# Mutating a nanobody against a tryptophan-rich protein

The nanobody in this study covered a patch of strands and loops on a tryptophan-rich protein from Mastigocoleus, a surface that mixes aromatic, small nonpolar and charged side chains. All structures and binding outcomes here come from computed models, not from measurements.

Target: MPKKQKYPHLLNSKWTSQKKIDGWRHFRVINRKNQSKWVYAEMVAACDPEVRFWINAQLLKDRSQWEAGWLSLREMHGGD

Starting nanobody: EVQLVESGGGLVQPGGSLRLSCAASGYISSDTSMGWYRQAPGKGREFVAAILSSDIIYYADSVKGRFTISRDNSKNTVYLQMNSLRAEDTAVYYCAAFVLSRPRGRYWGQGTQVTVSS

Predicted structure:
Amino acid sequence: MPKKQKYPHLLNSKWTSQKKIDGWRHFRVINRKNQSKWVYAEMVAACDPEVRFWINAQLLKDRSQWEAGWLSLREMHGGD
Amino acid sequence: EVQLVESGGGLVQPGGSLRLSCAASGYISSDTSMGWYRQAPGKGREFVAAILSSDIIYYADSVKGRFTISRDNSKNTVYLQMNSLRAEDTAVYYCAAFVLSRPRGRYWGQGTQVTVSS
């Protein structure tokens, strides 16, 4: 049966965080795993492989924390 | 395979300028992030600058306002303009490329020496 969470394009996706994480805002997903009903993504900073962490992929849907793609600061603030 | 060739290092007096170049060849795309790291004797390799796009650029605090990174996508070349150089900028400068599709997709050049000495 299909999984509760479906992320067909998660691996290698690009993300911009609303706040800096260890000095970085731009991340890519380099790995994924299923654990129980959840999908987890391993995030790595675009230019610093030492800044890496796992999150529940559902958090990437929270626009107060994440935007899809690598966005400039202007793009994240809706510079229209 | 990605190959990175740095150039432009040298000996310069404090307050001087140098422009480093890094030519990339092999399998890279326009959205491959590139940057510069440096390593002074007895220290670890530290971040200097990175460019993800023309609008997304990072600098280490120690170089902000003095160094400018830029990229010529038509030549797959990244530049580091270094102005107002100080003795503490003395290091081997390494170009880096970060290939999104590979787990350990950080590639280094051989490095170019920058020496700032009065």

Residues are numbered sequentially along each chain, without an antibody numbering scheme. At the start, the binder's CDR2 lay across target Trp24, His26, Ala46, Cys47 and Trp70, with binder Tyr58 hydrogen-bonded to the backbone of target Arg25 and His26 and to the His26 side chain. CDR3 reached target Lys14, Arg28, Cys47 and Pro49, while Asp31 in CDR1 formed a salt bridge with target Lys14. Each mutation was made in the binder, on the best design so far, and compared with that design.

## 1. Ser33→Thr

The Ser33→Thr mutant was predicted to bind more weakly and was set aside. Both side chains at this CDR1 position only grazed target Ala46, Cys47 and Trp70, so the contacts do not explain the loss.

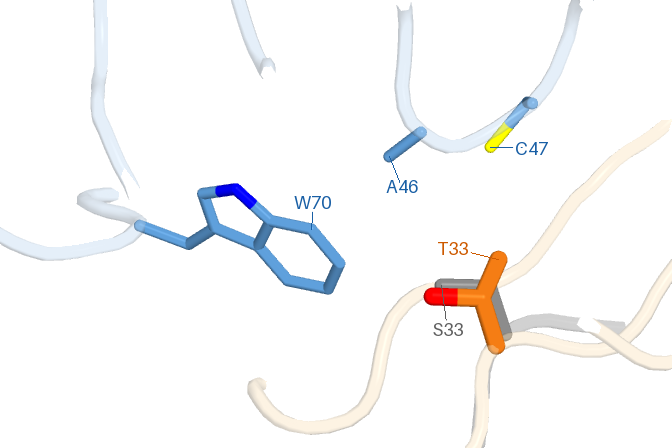
Ser33→Thr beside target Ala46, Cys47 and Trp70, with the old side chain gray, the new one orange and target residues blue. These views use one predicted model apiece and draw its polar contacts as dashes; the text follows the consensus of the predictions, so the two can differ.

## 2. Tyr58→His

With Tyr58→His, computed binding went down sharply, and tyrosine stayed. It had rested against target Trp24 and His26 while hydrogen-bonding to Arg25 and His26. The mutant could not be placed reliably, so one can only infer that the shorter histidine failed to reproduce this arrangement.

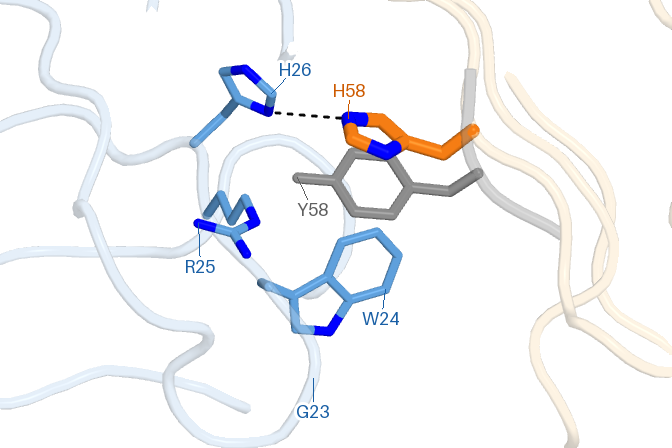
Tyr58→His with target Gly23, Trp24, Arg25 and His26.

## 3. Tyr58→Arg

Tyr58→Arg was predicted to be very harmful and was dropped. Again no dependable model of the complex emerged. Arginine can donate hydrogen bonds, but a flexible, charged chain is probably a poor substitute for a rigid ring beside target Trp24 and His26.

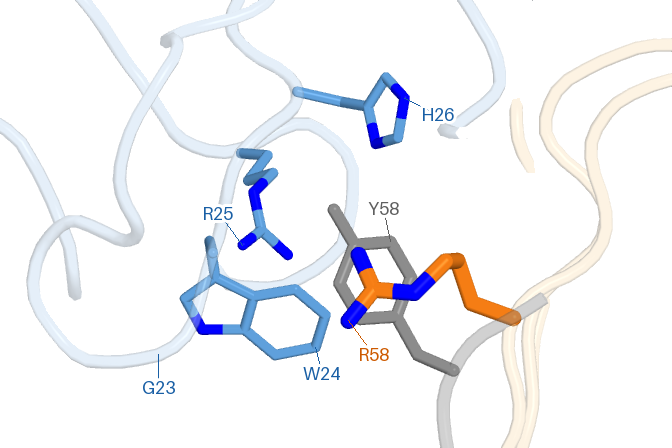
Tyr58→Arg with target Gly23, Trp24, Arg25 and His26.

## 4. Arg102→Ser

Computed binding went up with Arg102→Ser, which was carried forward. Neither residue at this CDR3 position touched the target consistently. Elsewhere, binder Asp31 gained a salt bridge with target Arg28, binder Phe98 reached Ala46, and binder Leu100 traded Lys14 for Val44. The benefit seems indirect, perhaps from a resettled loop or less positive charge near a basic surface.

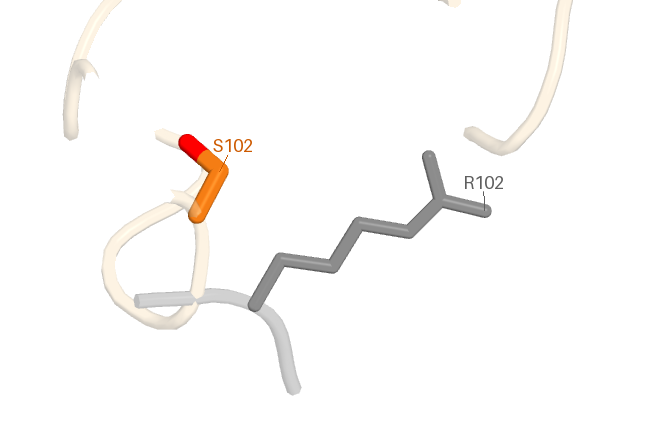
Arg102→Ser, with no target residue close enough to draw.

## 5. Arg104→Pro

The Arg104→Pro mutant was predicted to bind more tightly and became the best design so far. Arginine had made no lasting contact from CDR3, whereas proline nestled against target Ile30, Val44, Pro49 and Arg52. A nonpolar ring plausibly suits this largely hydrophobic patch.

Binder Ser33 also gained a hydrogen bond to the backbone of target Ala46, and binder Asp31 reached Trp70. Among the losses was the hydrogen bond from framework Tyr37 to the backbone of target Cys47.

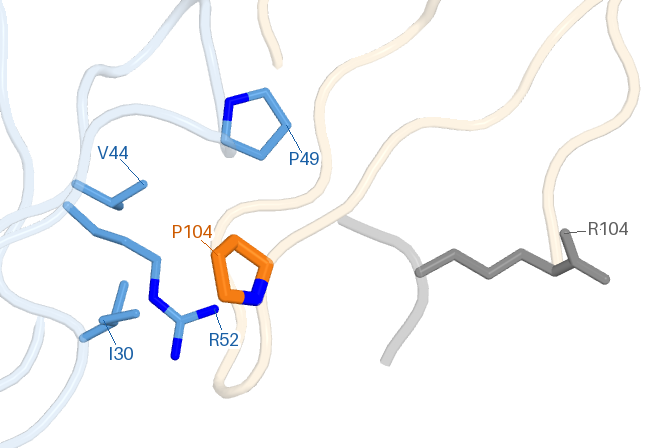
Arg104→Pro with target Ile30, Val44, Pro49 and Arg52, the old binder laid onto the new pose.

## 6. Tyr58→Ser

Tyr58→Ser lowered computed binding greatly and was not kept. Tyrosine had by now been touching target Cys47 as well as Trp24 and His26. Serine merely brushed Trp24 and made none of tyrosine's hydrogen bonds. It has a hydroxyl, but apparently lacks the reach to use it here.

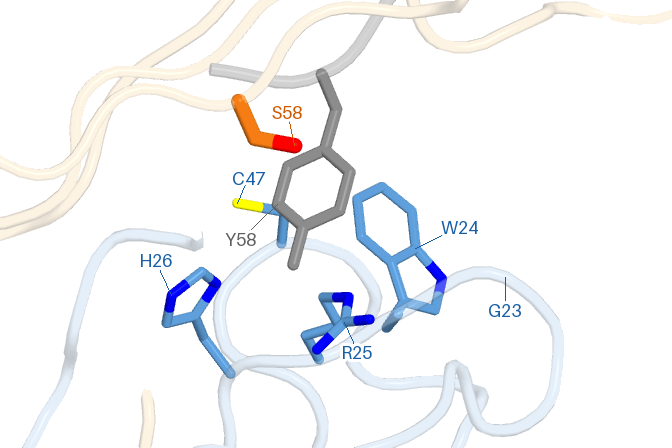
Tyr58→Ser with target Gly23, Trp24, Arg25, His26 and Cys47.

## 7. Pro103→Trp

Pro103→Trp was predicted to be harmful, so proline remained. In CDR3, proline had only skimmed target Arg52, while tryptophan pressed against Ile30 and Arg52. However, the binder shifted. Despite some new contacts, its Asp31 lost target Arg28 and Trp70, and its Ser33 lost the hydrogen bond to Ala46. The local gain probably cost too much in CDR1.

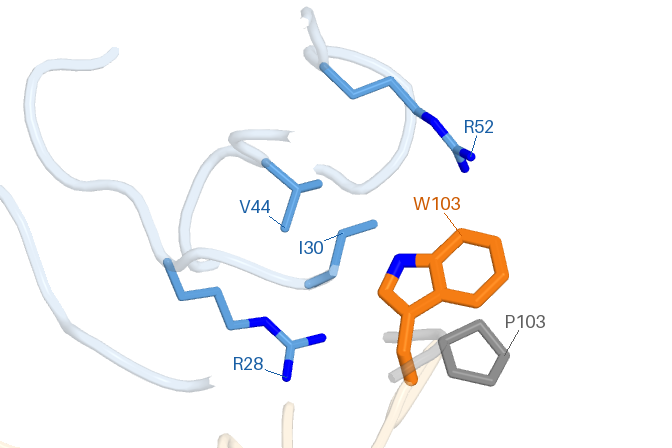
Pro103→Trp with target Arg28, Ile30, Val44 and Arg52, the old binder laid onto the new pose.

## 8. Phe98→Val

Phe98→Val was predicted to be helpful and joined the best design so far. Valine kept phenylalanine's contacts from CDR3 to target Cys47 and Pro49. Binder Ser33 now touched Cys47 too, although binder Ile56 lost Ser72. A compact nonpolar side chain may let the binder sit more snugly around this target loop.

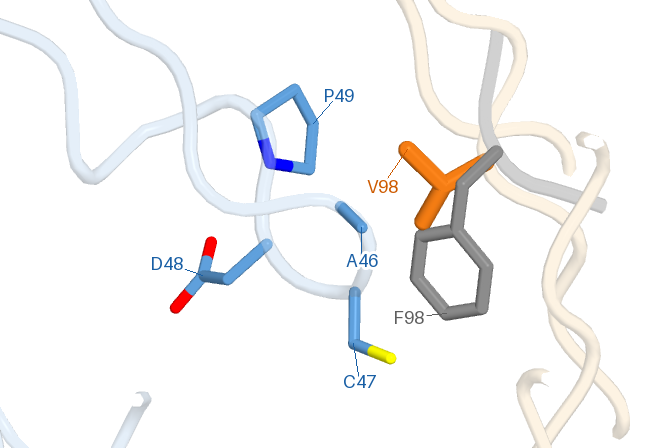
Phe98→Val with target Ala46, Cys47, Asp48 and Pro49.

## 9. Tyr58→Gln

The Tyr58→Gln mutant was predicted to bind more weakly and was discarded. Glutamine still lay against target Trp24 and found a hydrogen bond to the backbone of Gly23. That apparently did not make up for losing the Cys47 contact and the bonds to Arg25 and His26.

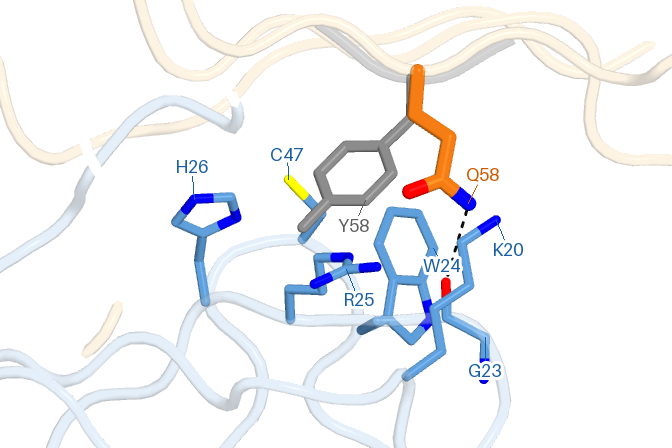
Tyr58→Gln with target Lys20, Gly23, Trp24, Arg25, His26 and Cys47.

## 10. Pro104→Phe

Pro104→Phe left computed binding about the same, and proline was retained. Phenylalanine covered the same target residues: Ile30, Val44, Pro49 and Arg52. This suggests that nonpolar coverage of the patch mattered more than proline's special ability to stiffen a loop.

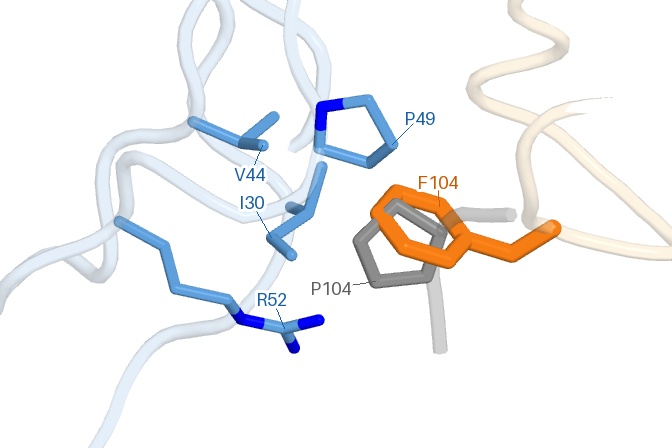
Pro104→Phe with target Ile30, Val44, Pro49 and Arg52.

## 11. Leu52→Phe

Computed binding fell steeply with Leu52→Phe, which was rejected. Leucine in CDR2 had fitted among target His26, Ala46 and Trp70, but phenylalanine kept only Trp70. Binder Asp31 also lost Trp70, and binder Ile56 lost Leu71. The broad, rigid ring was probably the wrong shape for this space.

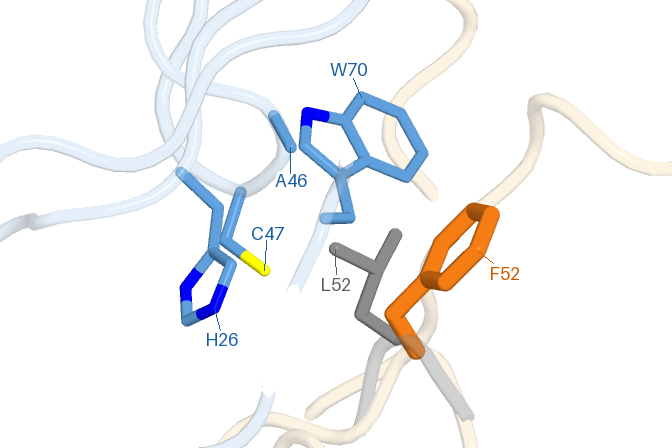
Leu52→Phe with target His26, Ala46, Cys47 and Trp70.

## 12. Val98→Trp

The Val98→Trp mutant was predicted to bind much more weakly, so valine stayed. Tryptophan kept target Cys47 and Pro49 and even added a hydrogen bond to the Cys47 backbone, but binder Ser33 lost its contact with Cys47. Together with valine's advantage over phenylalanine, this suggests that bulk is costly here.

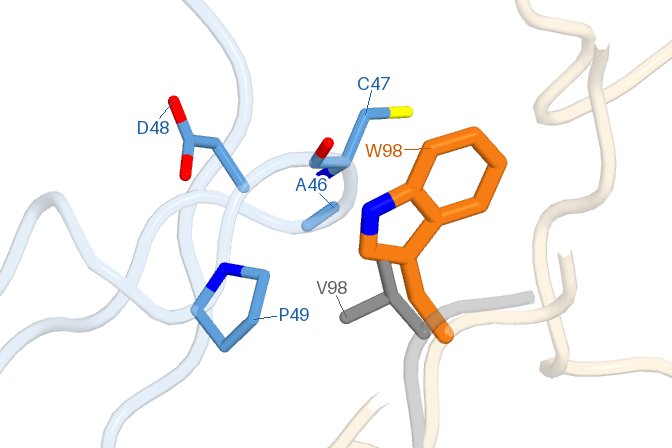
Val98→Trp with target Ala46, Cys47, Asp48 and Pro49.

## 13. Val98→Asp

Val98→Asp was predicted to be very harmful and went no further. Aspartate touched target Cys47 but not Pro49. Although some contacts appeared elsewhere, binder Leu100 lost target Val44, and binder Arg106 lost its salt bridge with Asp48. Small size was not enough: a negative charge likely sits poorly against a nonpolar spot next to target Asp48.

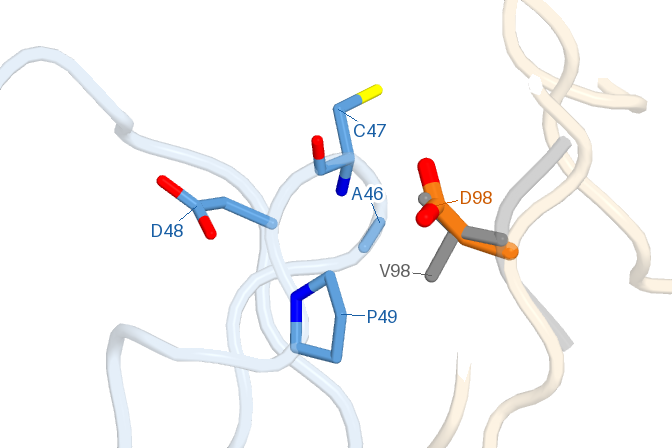
Val98→Asp with target Ala46, Cys47, Asp48 and Pro49.

## 14. Tyr58→Arg

Repeated on the updated design, Tyr58→Arg again sent computed binding far down and was dropped. The binder's position was once more uncertain, leaving no trustworthy new contacts to examine. The mutations adopted since the earlier attempt apparently could not offset the loss of tyrosine's hold on target Trp24, Arg25 and His26.

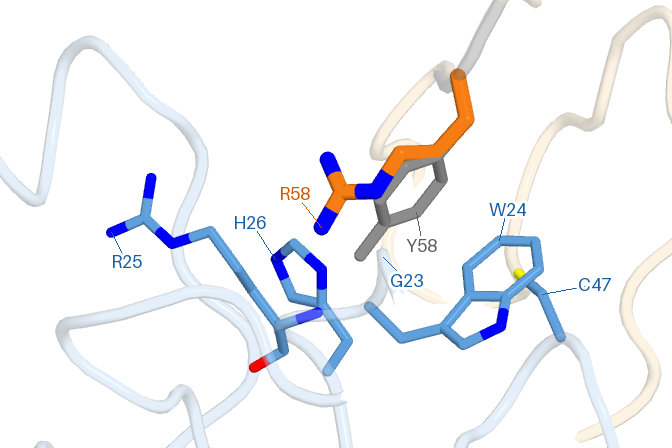
Tyr58→Arg with target Gly23, Trp24, Arg25, His26 and Cys47, the mutant laid onto the earlier design's pose.

## 15. Leu52→Met

Leu52→Met was predicted to be harmless but no improvement, and leucine stayed. Methionine preserved the contacts with target His26, Ala46 and Trp70 and added Cys47. Its flexible nonpolar chain presumably adapted to a space that phenylalanine could not fit.

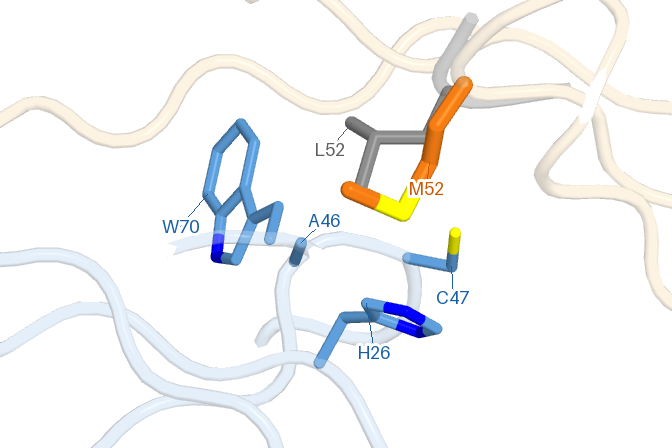
Leu52→Met with target His26, Ala46, Cys47 and Trp70.

## 16. Ser101→Phe

With Ser101→Phe, computed binding hardly moved, and the mutation was not adopted. Serine in CDR3 had only grazed target Ile30, and phenylalanine did no more. A hydrophobic ring offers little when it has almost no target surface to cover.

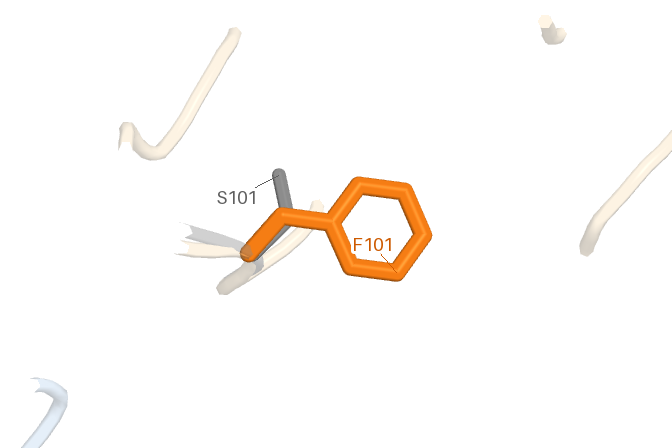
Ser101→Phe, with no target residue close enough to draw.

## 17. Ser101→Leu

The Ser101→Leu mutant was predicted to bind about as tightly as the best design so far, which stayed unchanged. Leucine likewise made only glancing contact with target Ile30. This position seemed to lie at the margin of the interface.

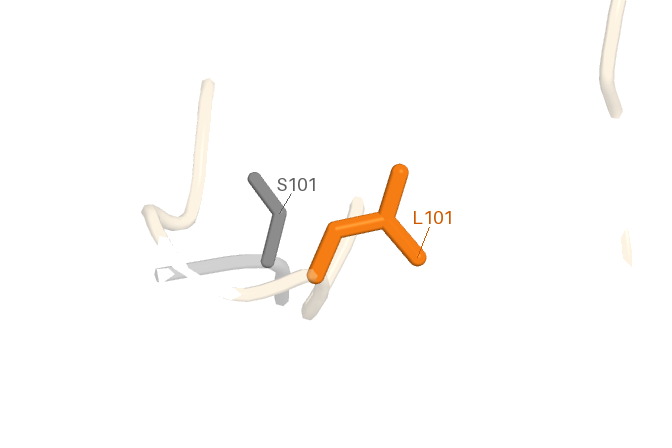
Ser101→Leu, with no target residue close enough to draw.

## 18. Ile56→Tyr

Computed binding went down with Ile56→Tyr, and isoleucine was kept. From CDR2, isoleucine had leaned on target His26, Trp70 and Leu71. Tyrosine retained His26 but exchanged the other two for Ser72 and Leu73. The longer side chain seems to have given up useful hydrophobic contact, notably with Trp70.

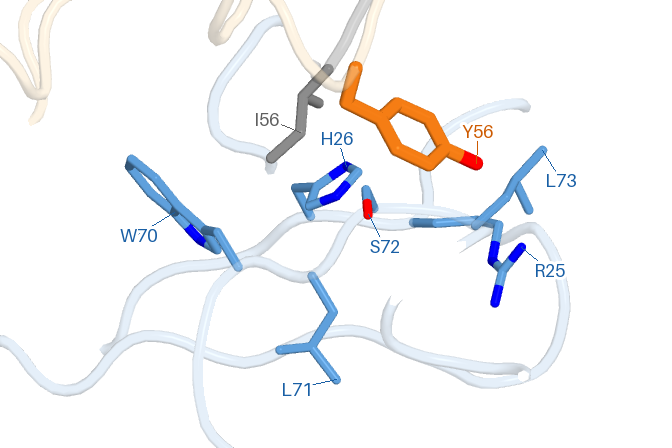
Ile56→Tyr with target Arg25, His26, Trp70, Leu71, Ser72 and Leu73.

## 19. Tyr58→Phe

Tyr58→Phe was predicted to be harmful and was left out. Phenylalanine lay against target Trp24, His26 and Cys47, but without a hydroxyl it made none of the hydrogen bonds to Arg25 and His26. Binder Ala50 also lost Cys47. Read alongside serine, this result suggests that both the ring and its hydroxyl contributed.

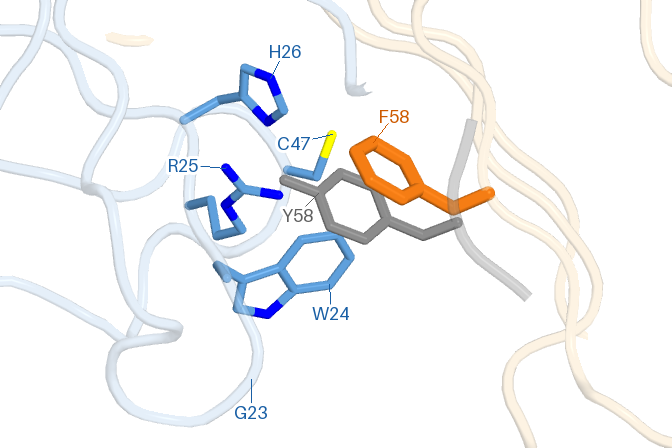
Tyr58→Phe with target Gly23, Trp24, Arg25, His26 and Cys47.

## What this target wants from a binder

The best design overall carried Phe98→Val/Arg102→Ser/Arg104→Pro, all in CDR3. It was predicted to bind much more tightly than the starting nanobody, with a confidently modelled interface.

Final nanobody: EVQLVESGGGLVQPGGSLRLSCAASGYISSDTSMGWYRQAPGKGREFVAAILSSDIIYYADSVKGRFTISRDNSKNTVYLQMNSLRAEDTAVYYCAAVVLSSPPGRYWGQGTQVTVSS

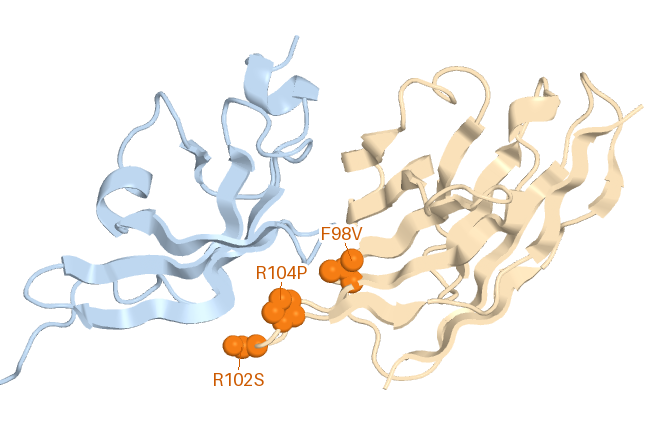
The whole final complex, with the target pale blue, the binder pale orange and side chains that differ from the start as orange spheres.

In CDR2, the predictions favor tyrosine at binder position 58, with its ring against target Trp24 and Cys47 and its hydrogen bonds to Arg25 and His26. Every replacement tried lowered computed binding. Around target His26 and Trp70, they favor leucine or methionine at 52 and isoleucine at 56 over the aromatic residues tested.

In CDR3, they favor a small nonpolar residue at 98, against target Cys47 and Pro49, and proline or phenylalanine at 104, covering Ile30, Val44, Pro49 and Arg52. Serine was preferred to arginine at 102, while 101 tolerated each substitution. Binder Asp31 and Arg106 supplied salt bridges in the final model, to target Lys14 and Arg28 and to Asp48 respectively, though neither was mutated.

The predictions argue against bulk or negative charge at 98, threonine in place of Ser33, and tryptophan at 103, where added contact came with a shifted binder and losses elsewhere.